User: The target is the ribonuclease VapC: MILADTSIWIDHFRVTNLAVVRAIRERTLVIHPYVIGELALGSLKSRDQTIARLSRFHHLPKVPHDDILKMIETLSLYGRGLGYVDVHLLASCIATANCKLLTRDRRLRETAEQLGIAV
The starting nanobody, numbered sequentially along its chain, is: QVQLQESGGGLVQAGGSLRLSCAASGRTFSTYFMGWFRQAPGKEREFVATINWNGGFTYYTDSVKGRFTISRDNAKNTVYLQMNSLKPDDTAVYYCAAMAKLSFPFTTPEEYDYWGQGTQVTVSS

Modelled complex:
């Protein structure tokens, strides 16, 4: 399964992303509820249709906030320029069998590579 | 509902290598988050390494990073710990553990549901 972060979706909305298209065709693309939330804060073209389409992908489960705090300490994720939503994406990928994170954010990609969950 | 059996422990000189194996019995081995822990005499059981369901995520305690490698073979229902550049401080009973549902922190023994009996590793100076 491939989880695309907010940066990938923003780029895909502007210029078709071939990795996203391939993952959709292969039925391996999954979405995180917080990625939908971040995209919903933006200026979406055909807003109702876009949110409806995103909501139809398989959703990864959210990791509870207290477990996110424990993960930050356990994996020393602080001080790396990661956002709170970024850590949620990492956590949900680790908790899900055969899940890799696809991102254009350099800091998040480097962390995902170190954790063995980068595309 | 998984049973774990470690093997491959023994006596080795400092700088040497050992490979531990953990054989699992159970239909759902490929769904377990697996770990290695160790306990030296008079000390608490401490985290060594962990691996997720398919081997895509591994994590090591700092003192073994770069020397130890955790791996798994789901076709054989087995987890391995390759231990290189062994030091006397690595002397301990090594335990294999399994977690059916990921819980944090995965570095504490209380989060693991199933345990093996342990295998002794002794590193002489």
């Amino acid at each position: 399964m491939i989880l695309a972060d907010t940066s990938i979706w923003i780029d895909h909305f502007r210029v078709t992303n071939l990795a996203v298209v391939r993952a959709i065709r292969e039925r391996t693309l999954v979405i995180h509820p917080y990625v939908i939330g971040e995209l919903a804060l933006g200026s979406l073209k055909s807003r109702d249709q876009t949110i409806a389409r995103l909501s139809r992908f398989h959703h990864l489960p959210k990791v509870p906030h207290d477990d996110i705090l424990k993960m930050i300490e356990t994996l020393s994720l602080y001080g790396r320029g990661l956002g709170y939503v970024d850590v949620h994406l990492l956590a949900s990928c680790i908790a899900t069998a055969n899940c890799k994170l696809l991102t254009r954010d350099r800091r998040l990609r480097e962390t995902a590579e170190q954790l063995g969950i980068a595309v | 509902q998984v049973q774990l059996q470690e093997s491959g422990g023994g006596l080795v000189q400092a700088g040497g290598s050992l490979r531990l194996s953990c054989a699992a019995s159970g239909r759902t081995f490929s769904t377990y988050f697996m770990g290695w822990f160790r306990q030296a005499p008079g000390k608490e059981r401490e985290f060594v390494a962990t691996i997720n369901w398919n081997g895509g995520f591994t994590y090591y305690t700092d003192s073994v990073k770069g020397r130890f490698t955790i791996s798994r073979d789901n076709a054989k229902n087995t987890v391995y710990l390759q231990m290189n550049s062994l030091k006397p401080d690595d002397t301990a009973v090594y335990y294999c553990a399994a977690m059916a549902k990921l819980s944090f922190p995965f570095t504490t023994p209380e989060e693991y549901d199933y345990w093996g009996q342990g295998t002794q590793v002794t590193v002489s100076s």

Advisor: All structures and binding effects here are computed, not measured, and may be mistaken.

User: The first variant combines W53H, N54D and E111L. In the binder's CDR2, Trp53 rests against the target's Ala95, Thr96 and Ala97, and Asn54 hydrogen-bonds to its Asn98. Glu111 in CDR3 has no stable contact. Do these mutations make the modelled binder less effective?

Advisor: No, it is predicted to be far more effective, and becomes the running best. His53 keeps the alanine contacts, Asp54 bonds to the backbone of Asn98, and Leu111 stays off the target. The binder's Asn52 gains a hydrogen bond to the target's Ile94 backbone, while its Phe57 reaches Leu75 and its Phe104 reaches Lys70. A smaller ring at 53 may let the loop settle closer, though no mutation is tested alone.

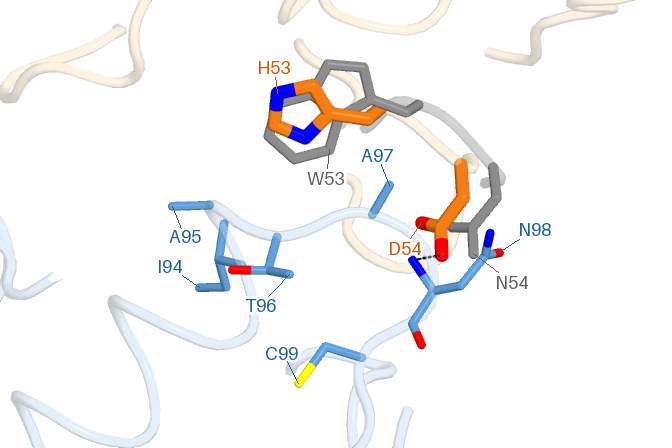
W53H and N54D beside target residues Ile94 to Cys99, with old side chains gray, new ones orange and the target's residues blue. Throughout, dashed lines are the polar contacts of just the one model drawn; a bond that most other predictions lack is treated as absent in the text.

User: Next come F33Y, D54T and L102I. The binder's Phe33 in CDR1 touches the target's Ile94, Asp54 bonds to Asn98, and Leu102 in CDR3 lies against Ile94 and Ala95. Is this a predicted gain in affinity?

Advisor: No, predicted affinity falls sharply. No reliable binding arrangement emerges, so the new contacts are unknown. Even conservative changes might crowd the patch around Ile94, or the loss of Asp54 may matter.

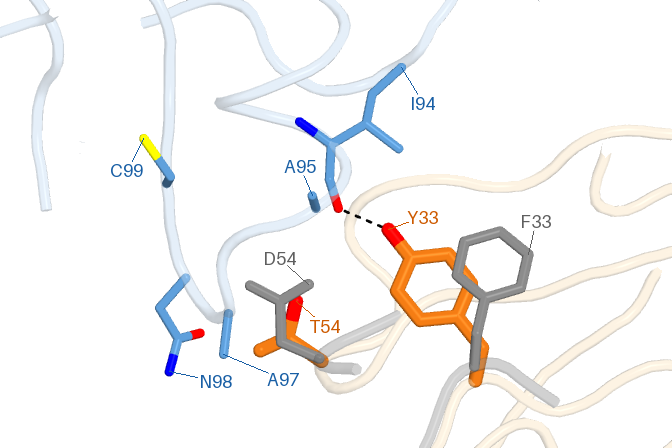
D54T and F33Y near the target's Ile94, Ala95 and Asn98.

User: At those same positions, with the same starting contacts, is the F33L, D54M, L102M variant expected to bind worse?

Advisor: Yes, it is predicted to be much worse. Met54 touches the target's Ala97 and Asn98 without the hydrogen bond, Met102 keeps only Ala95, and Leu33 has no lasting contact. The binder's Phe57 also leaves Leu75, and its Phe104 trades Lys70 for Val63. Losing a polar anchor along with packing around Ile94 is a plausible cause.

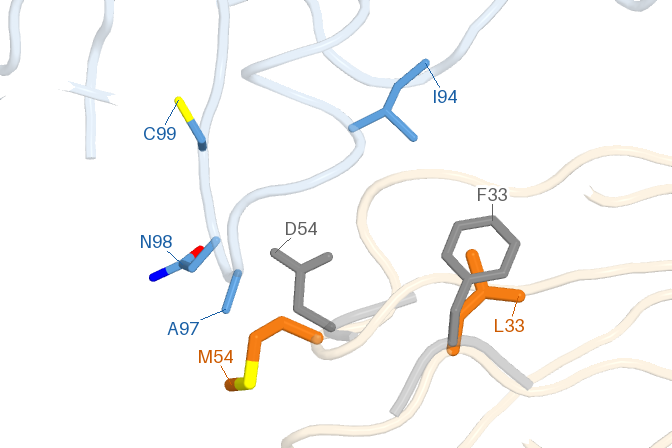
D54M and F33L with the target's Ile94, Ala97 and Asn98.

User: Consider F57I, Y59E, L102Y and S103D. The binder's Phe57 meets the target's Leu75, Ile94 and Leu115, and Tyr59 touches Leu75 and bonds to the Thr74 backbone. Leu102 covers Ile94 and Ala95, while Ser103 grazes Asp67. Do these compromise predicted binding?

Advisor: Yes, severely: the prediction cannot place the binder with confidence. Removing the CDR2 rings probably weakens hydrophobic packing, and Asp103 might repel the target's Asp67.

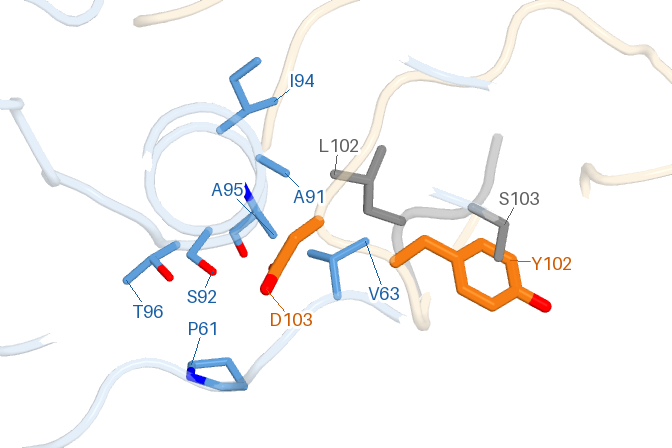
L102Y and S103D laid onto the earlier design's pose, near the target's Val63, Ala91, Ile94 and Ala95.

User: The binder's Tyr112 in CDR3 has no consistent target contact. True or false: Y112W would boost predicted affinity.

Advisor: True, predicted affinity goes up, and this is the new running best. Trp112 also stays off the target, but the binder's Phe33 gains contact with Ala95 and its Phe104 with Leu75. The larger ring may act indirectly by supporting CDR3.

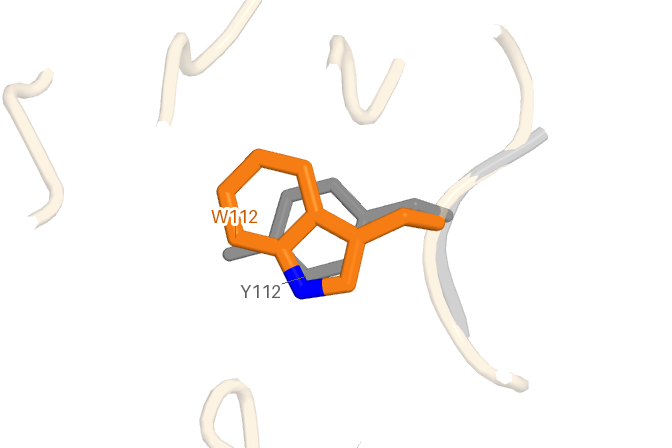
Y112W, with no target residue close enough to be drawn.

User: Now take H53L, F57N, F106H and T107Y. The binder's His53 touches the target's Ala95 and Ala97, Phe57 meets Ile94 and Leu115, Phe106 lies on Thr74 and Leu75, and Thr107 brushes Thr74. True or false: this variant is predicted to bind less tightly than the running best.

Advisor: True, it is expected to bind far less tightly, with no dependable docking position. Polar replacements for Phe57 and Phe106 probably suit this greasy surface poorly, although the other mutations could contribute.

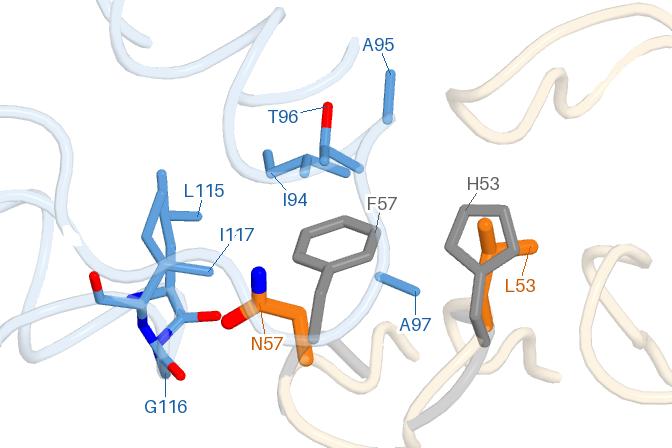
F57N and H53L superimposed on the earlier design's pose, by the target's Ile94, Ala95, Ala97 and Leu115.

User: The binder's Pro109 in CDR3 makes no lasting contact. Does P109V render the binder less effective in the predictions?

Advisor: No, it is predicted to be about equally effective, so the running best stays. Val109 is also off the interface, which may explain the tolerance. The binder's Phe33 loses the target's Ala95 and its Pro105 loses Lys70, apparently at little cost.

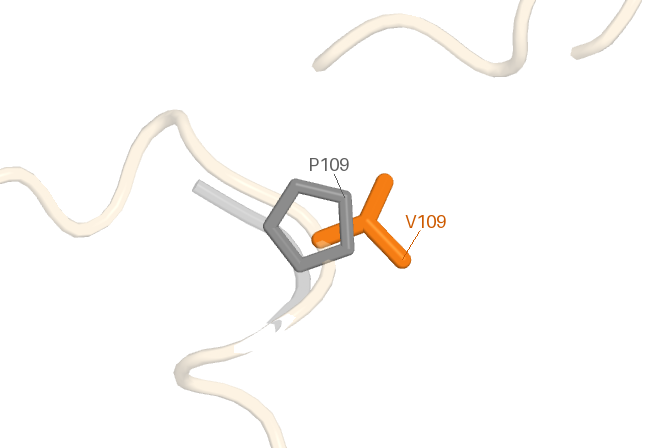
P109V, with no target residue near enough to show.

User: The binder's Phe104 in CDR3 lies against the target's helical Lys70, Met71, Thr74 and Leu75. Is F104K a predicted gain-of-affinity mutation?

Advisor: No, it greatly reduces predicted affinity and leaves no credible bound arrangement. Lysine probably cannot replace a flat hydrophobic ring on this helix, and it would bring positive charge near the target's Lys70.

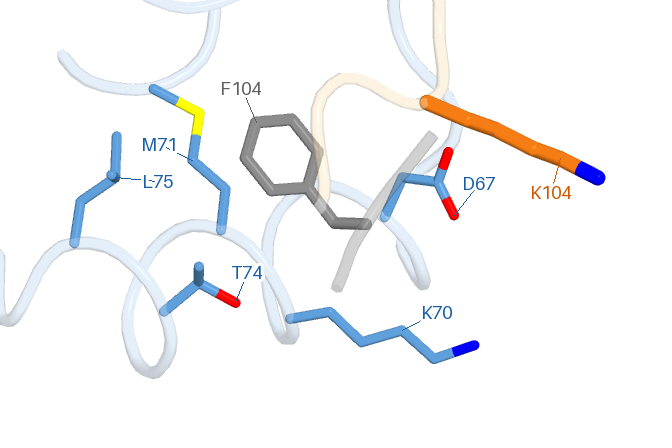
F104K placed on the earlier design's pose, with the target's Asp67, Lys70, Met71, Thr74 and Leu75.

User: What about N52R, Y59N, L102V and S103N? The binder's Asn52 and Tyr59 bond to the target's backbone at Ile94 and Thr74 respectively. Leu102 touches Ile94 and Ala95, and Ser103 skims Asp67. Is the variant expected to bind worse?

Advisor: Yes, the prediction is far worse. Arg52 bonds to the backbone of the target's Cys93, Thr96 and Cys99, but sits near the like-charged Lys100. Asn59 keeps Leu75 without the Thr74 bond, Val102 loses Ile94, and Asn103 has no stable contact. The binder's Phe104 shifts toward Val63, Asp67 and Ala91. Repulsion and disturbed packing may outweigh the new hydrogen bonds.

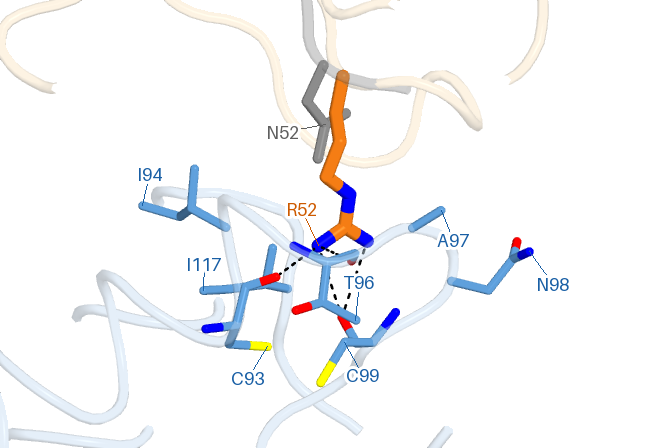
N52R among the target's Cys93, Ile94, Thr96 and Cys99.

User: Another variant has N52Y, H53M and F104L. The binder's Asn52 bonds to the target's Ile94, His53 touches Ala95 and Ala97, and Phe104 covers the helix around Met71. Does this compromise modelled binding relative to the running best?

Advisor: Yes, heavily, and the modelled placement is unreliable. Tyrosine may be too bulky at 52, and leucine may cover less of the helix than phenylalanine, but their effects cannot be separated from that of Met53.

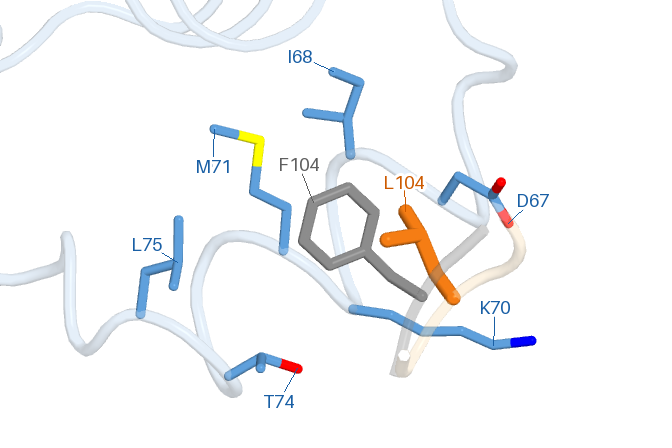
F104L overlaid on the earlier design's pose, beside the target's Lys70, Met71, Thr74 and Leu75.

User: The binder's Phe33, Asn52, Phe57 and Leu102 all contact the target's Ile94. True or false: F33D, N52F, F57L and L102F together would raise predicted affinity.

Advisor: False; predicted affinity drops steeply, and no convincing complex forms. Asp33 would put a charge beside a hydrophobic patch, and the side chain of Phe52 cannot make asparagine's hydrogen bond. Either could contribute, as could the altered shapes at 57 and 102.

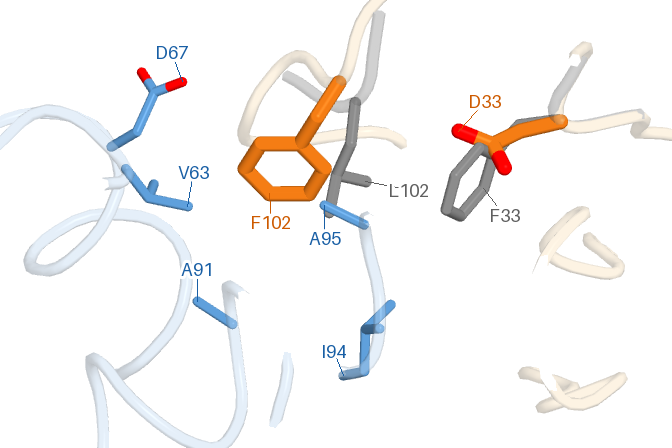
L102F and F33D laid onto the earlier design's pose, near the target's Ala91, Ile94 and Ala95.

User: Take F33W, Y59M and F104D. The binder's Phe33 touches the target's Ile94 and Ala95, while Tyr59 and Phe104 both meet Thr74 and Leu75. True or false: the variant is predicted to bind less tightly.

Advisor: True, much less tightly in the prediction, which finds no trustworthy placement. Asp104 is a likely liability against the hydrophobic Met71 and Leu75, though losing Tyr59's hydroxyl or enlarging residue 33 may also hurt.

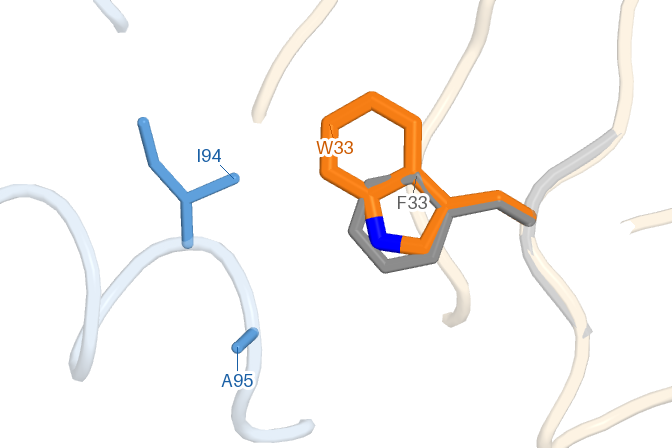
F33W superimposed on the earlier design's pose, next to the target's Ile94 and Ala95.

User: Next are F33L, T58K, T107S and P109V. The binder's Phe33 rests on the target's Ile94 and Ala95, Thr107 brushes Thr74, and Thr58 and Pro109 have no stable contacts. Do these make the modelled binder less effective?

Advisor: No, it is predicted to be more effective, and all these mutations carry forward into the running best. Lys58 just reaches the target's Leu115, while Leu33, Ser107 and Val109 make no lasting contacts. The binder's Pro105 loses Lys70 and its Phe106 loses Leu75. The contacts do not explain the gain. They do suggest that Phe33 is dispensable, so the earlier F33L variant probably suffered from its mutations at 54 or 102.

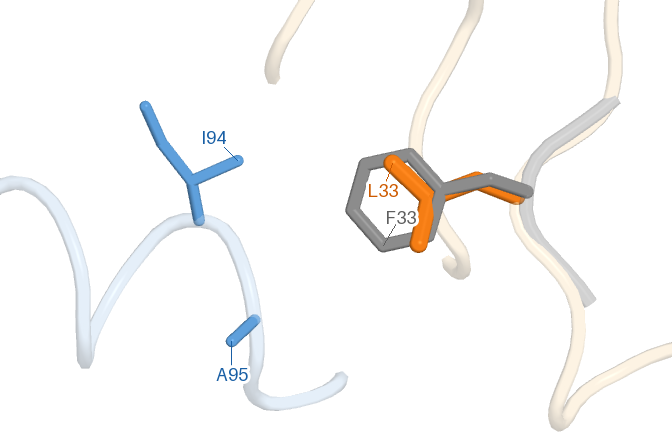
F33L beside the target's Ile94 and Ala95.

User: Consider G56N, K58Y, Y59W and S103Q. The binder's Gly56 lightly touches the target's Lys100, Leu115 and Gly116, Lys58 grazes Leu115, and Ser103 grazes Asp67. Tyr59 bonds to Thr74 and lies on Leu75. Is this an expected gain in affinity?

Advisor: No, predicted affinity is greatly reduced. Trp59 touches the target's Leu75 and Leu115 but lacks the Thr74 bond, and the binder's Asn52 loses its bond to Ile94. Asn56 keeps the same faint contacts, while Tyr58 and Gln103 hold none. Extra bulk seems a poor exchange for those hydrogen bonds.

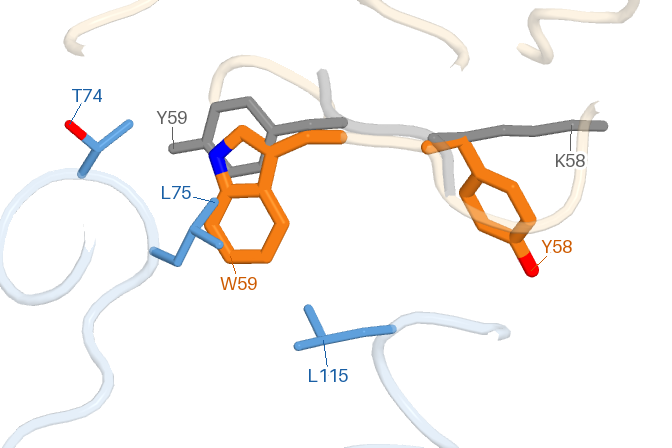
Y59W and K58Y with the target's Thr74, Leu75 and Leu115.

User: The binder's Leu102 sits against the target's Ile94 and Ala95. Is L102V alone predicted to bind worse?

Advisor: Yes, modelled binding is worse. Val102 keeps Ala95 but loses Ile94, and the binder's Phe104 loses Leu75. New packing by its Tyr59 on Thr74 and its Pro105 on Lys70 does not compensate. Valine is probably too short to fill leucine's place.

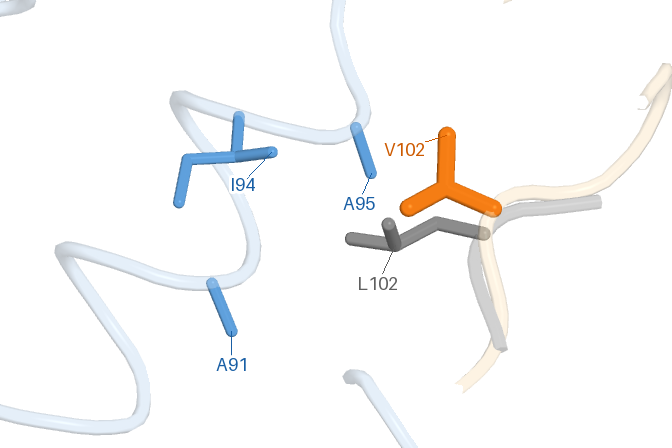
L102V near the target's Ala91, Ile94 and Ala95.

User: The binder's Phe104 still covers the target's Lys70, Met71, Thr74 and Leu75. Does F104H compromise predicted binding?

Advisor: Yes, predicted binding is far weaker. The binder docks differently, and His104 makes no stable contact. A ring alone is apparently not enough, since histidine is smaller and more polar than phenylalanine.

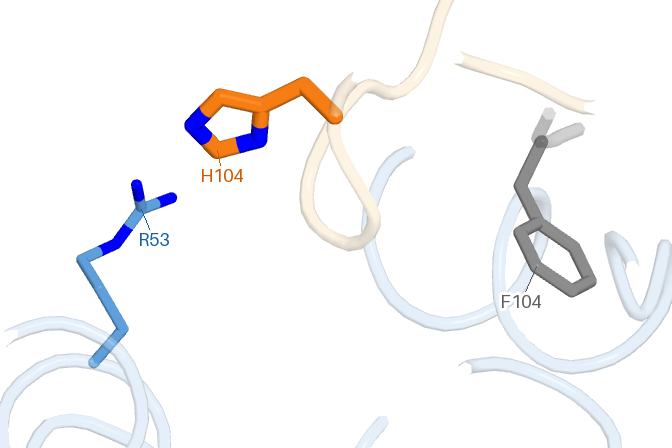
F104H with the old binder laid onto the new pose, showing the target's Arg53.

User: Which design is best overall, and what does this target want?

Advisor: The best carries F33L, W53H, N54D, T58K, T107S, P109V, E111L and Y112W. It has a confidently modelled interface and is predicted to bind far better than the start.

Its sequence is: QVQLQESGGGLVQAGGSLRLSCAASGRTFSTYLMGWFRQAPGKEREFVATINHDGGFKYYTDSVKGRFTISRDNAKNTVYLQMNSLKPDDTAVYYCAAMAKLSFPFSTVELWDYWGQGTQVTVSS

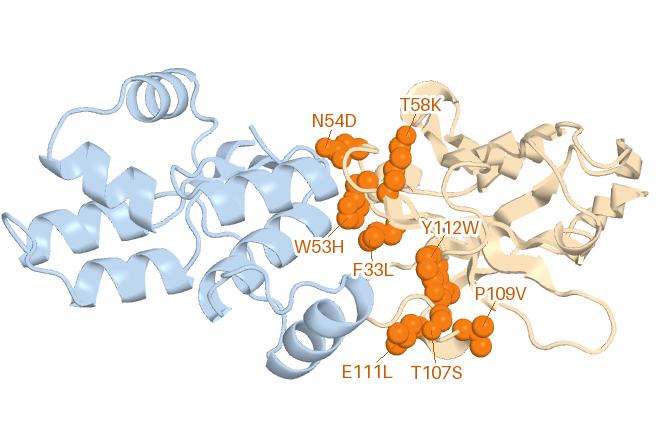
The whole final complex, with the target pale blue, the binder pale orange and side chains that differ from the start as orange spheres.

The predictions favor hydrophobic cover for the target's helices. The clearest evidence is for the binder's Phe104, lying on Lys70, Met71, Thr74 and Leu75, and its Leu102, which reaches Ile94 and Ala95. The binder's Phe57 bridges Leu75, Ile94 and Leu115, and its Phe106 rests on Thr74.

They also favor hydrogen bonds to the target's backbone, from the binder's Asn52 to Ile94, Asp54 to Asn98 and Tyr59 to Thr74, with a compact His53 against Ala95 and Ala97. Support for these positions, and for 57 and 106, comes only from combined mutations. Away from the interface, Trp112 is favored and position 109 tolerates valine.

The predictions argue against charged or polar side chains at 104 and a shorter one at 102. More tentatively, they disfavor bulky residues at 52, the loss of the rings at 57 and 106, and replacements that give up the hydrogen bonds at 54 or 59.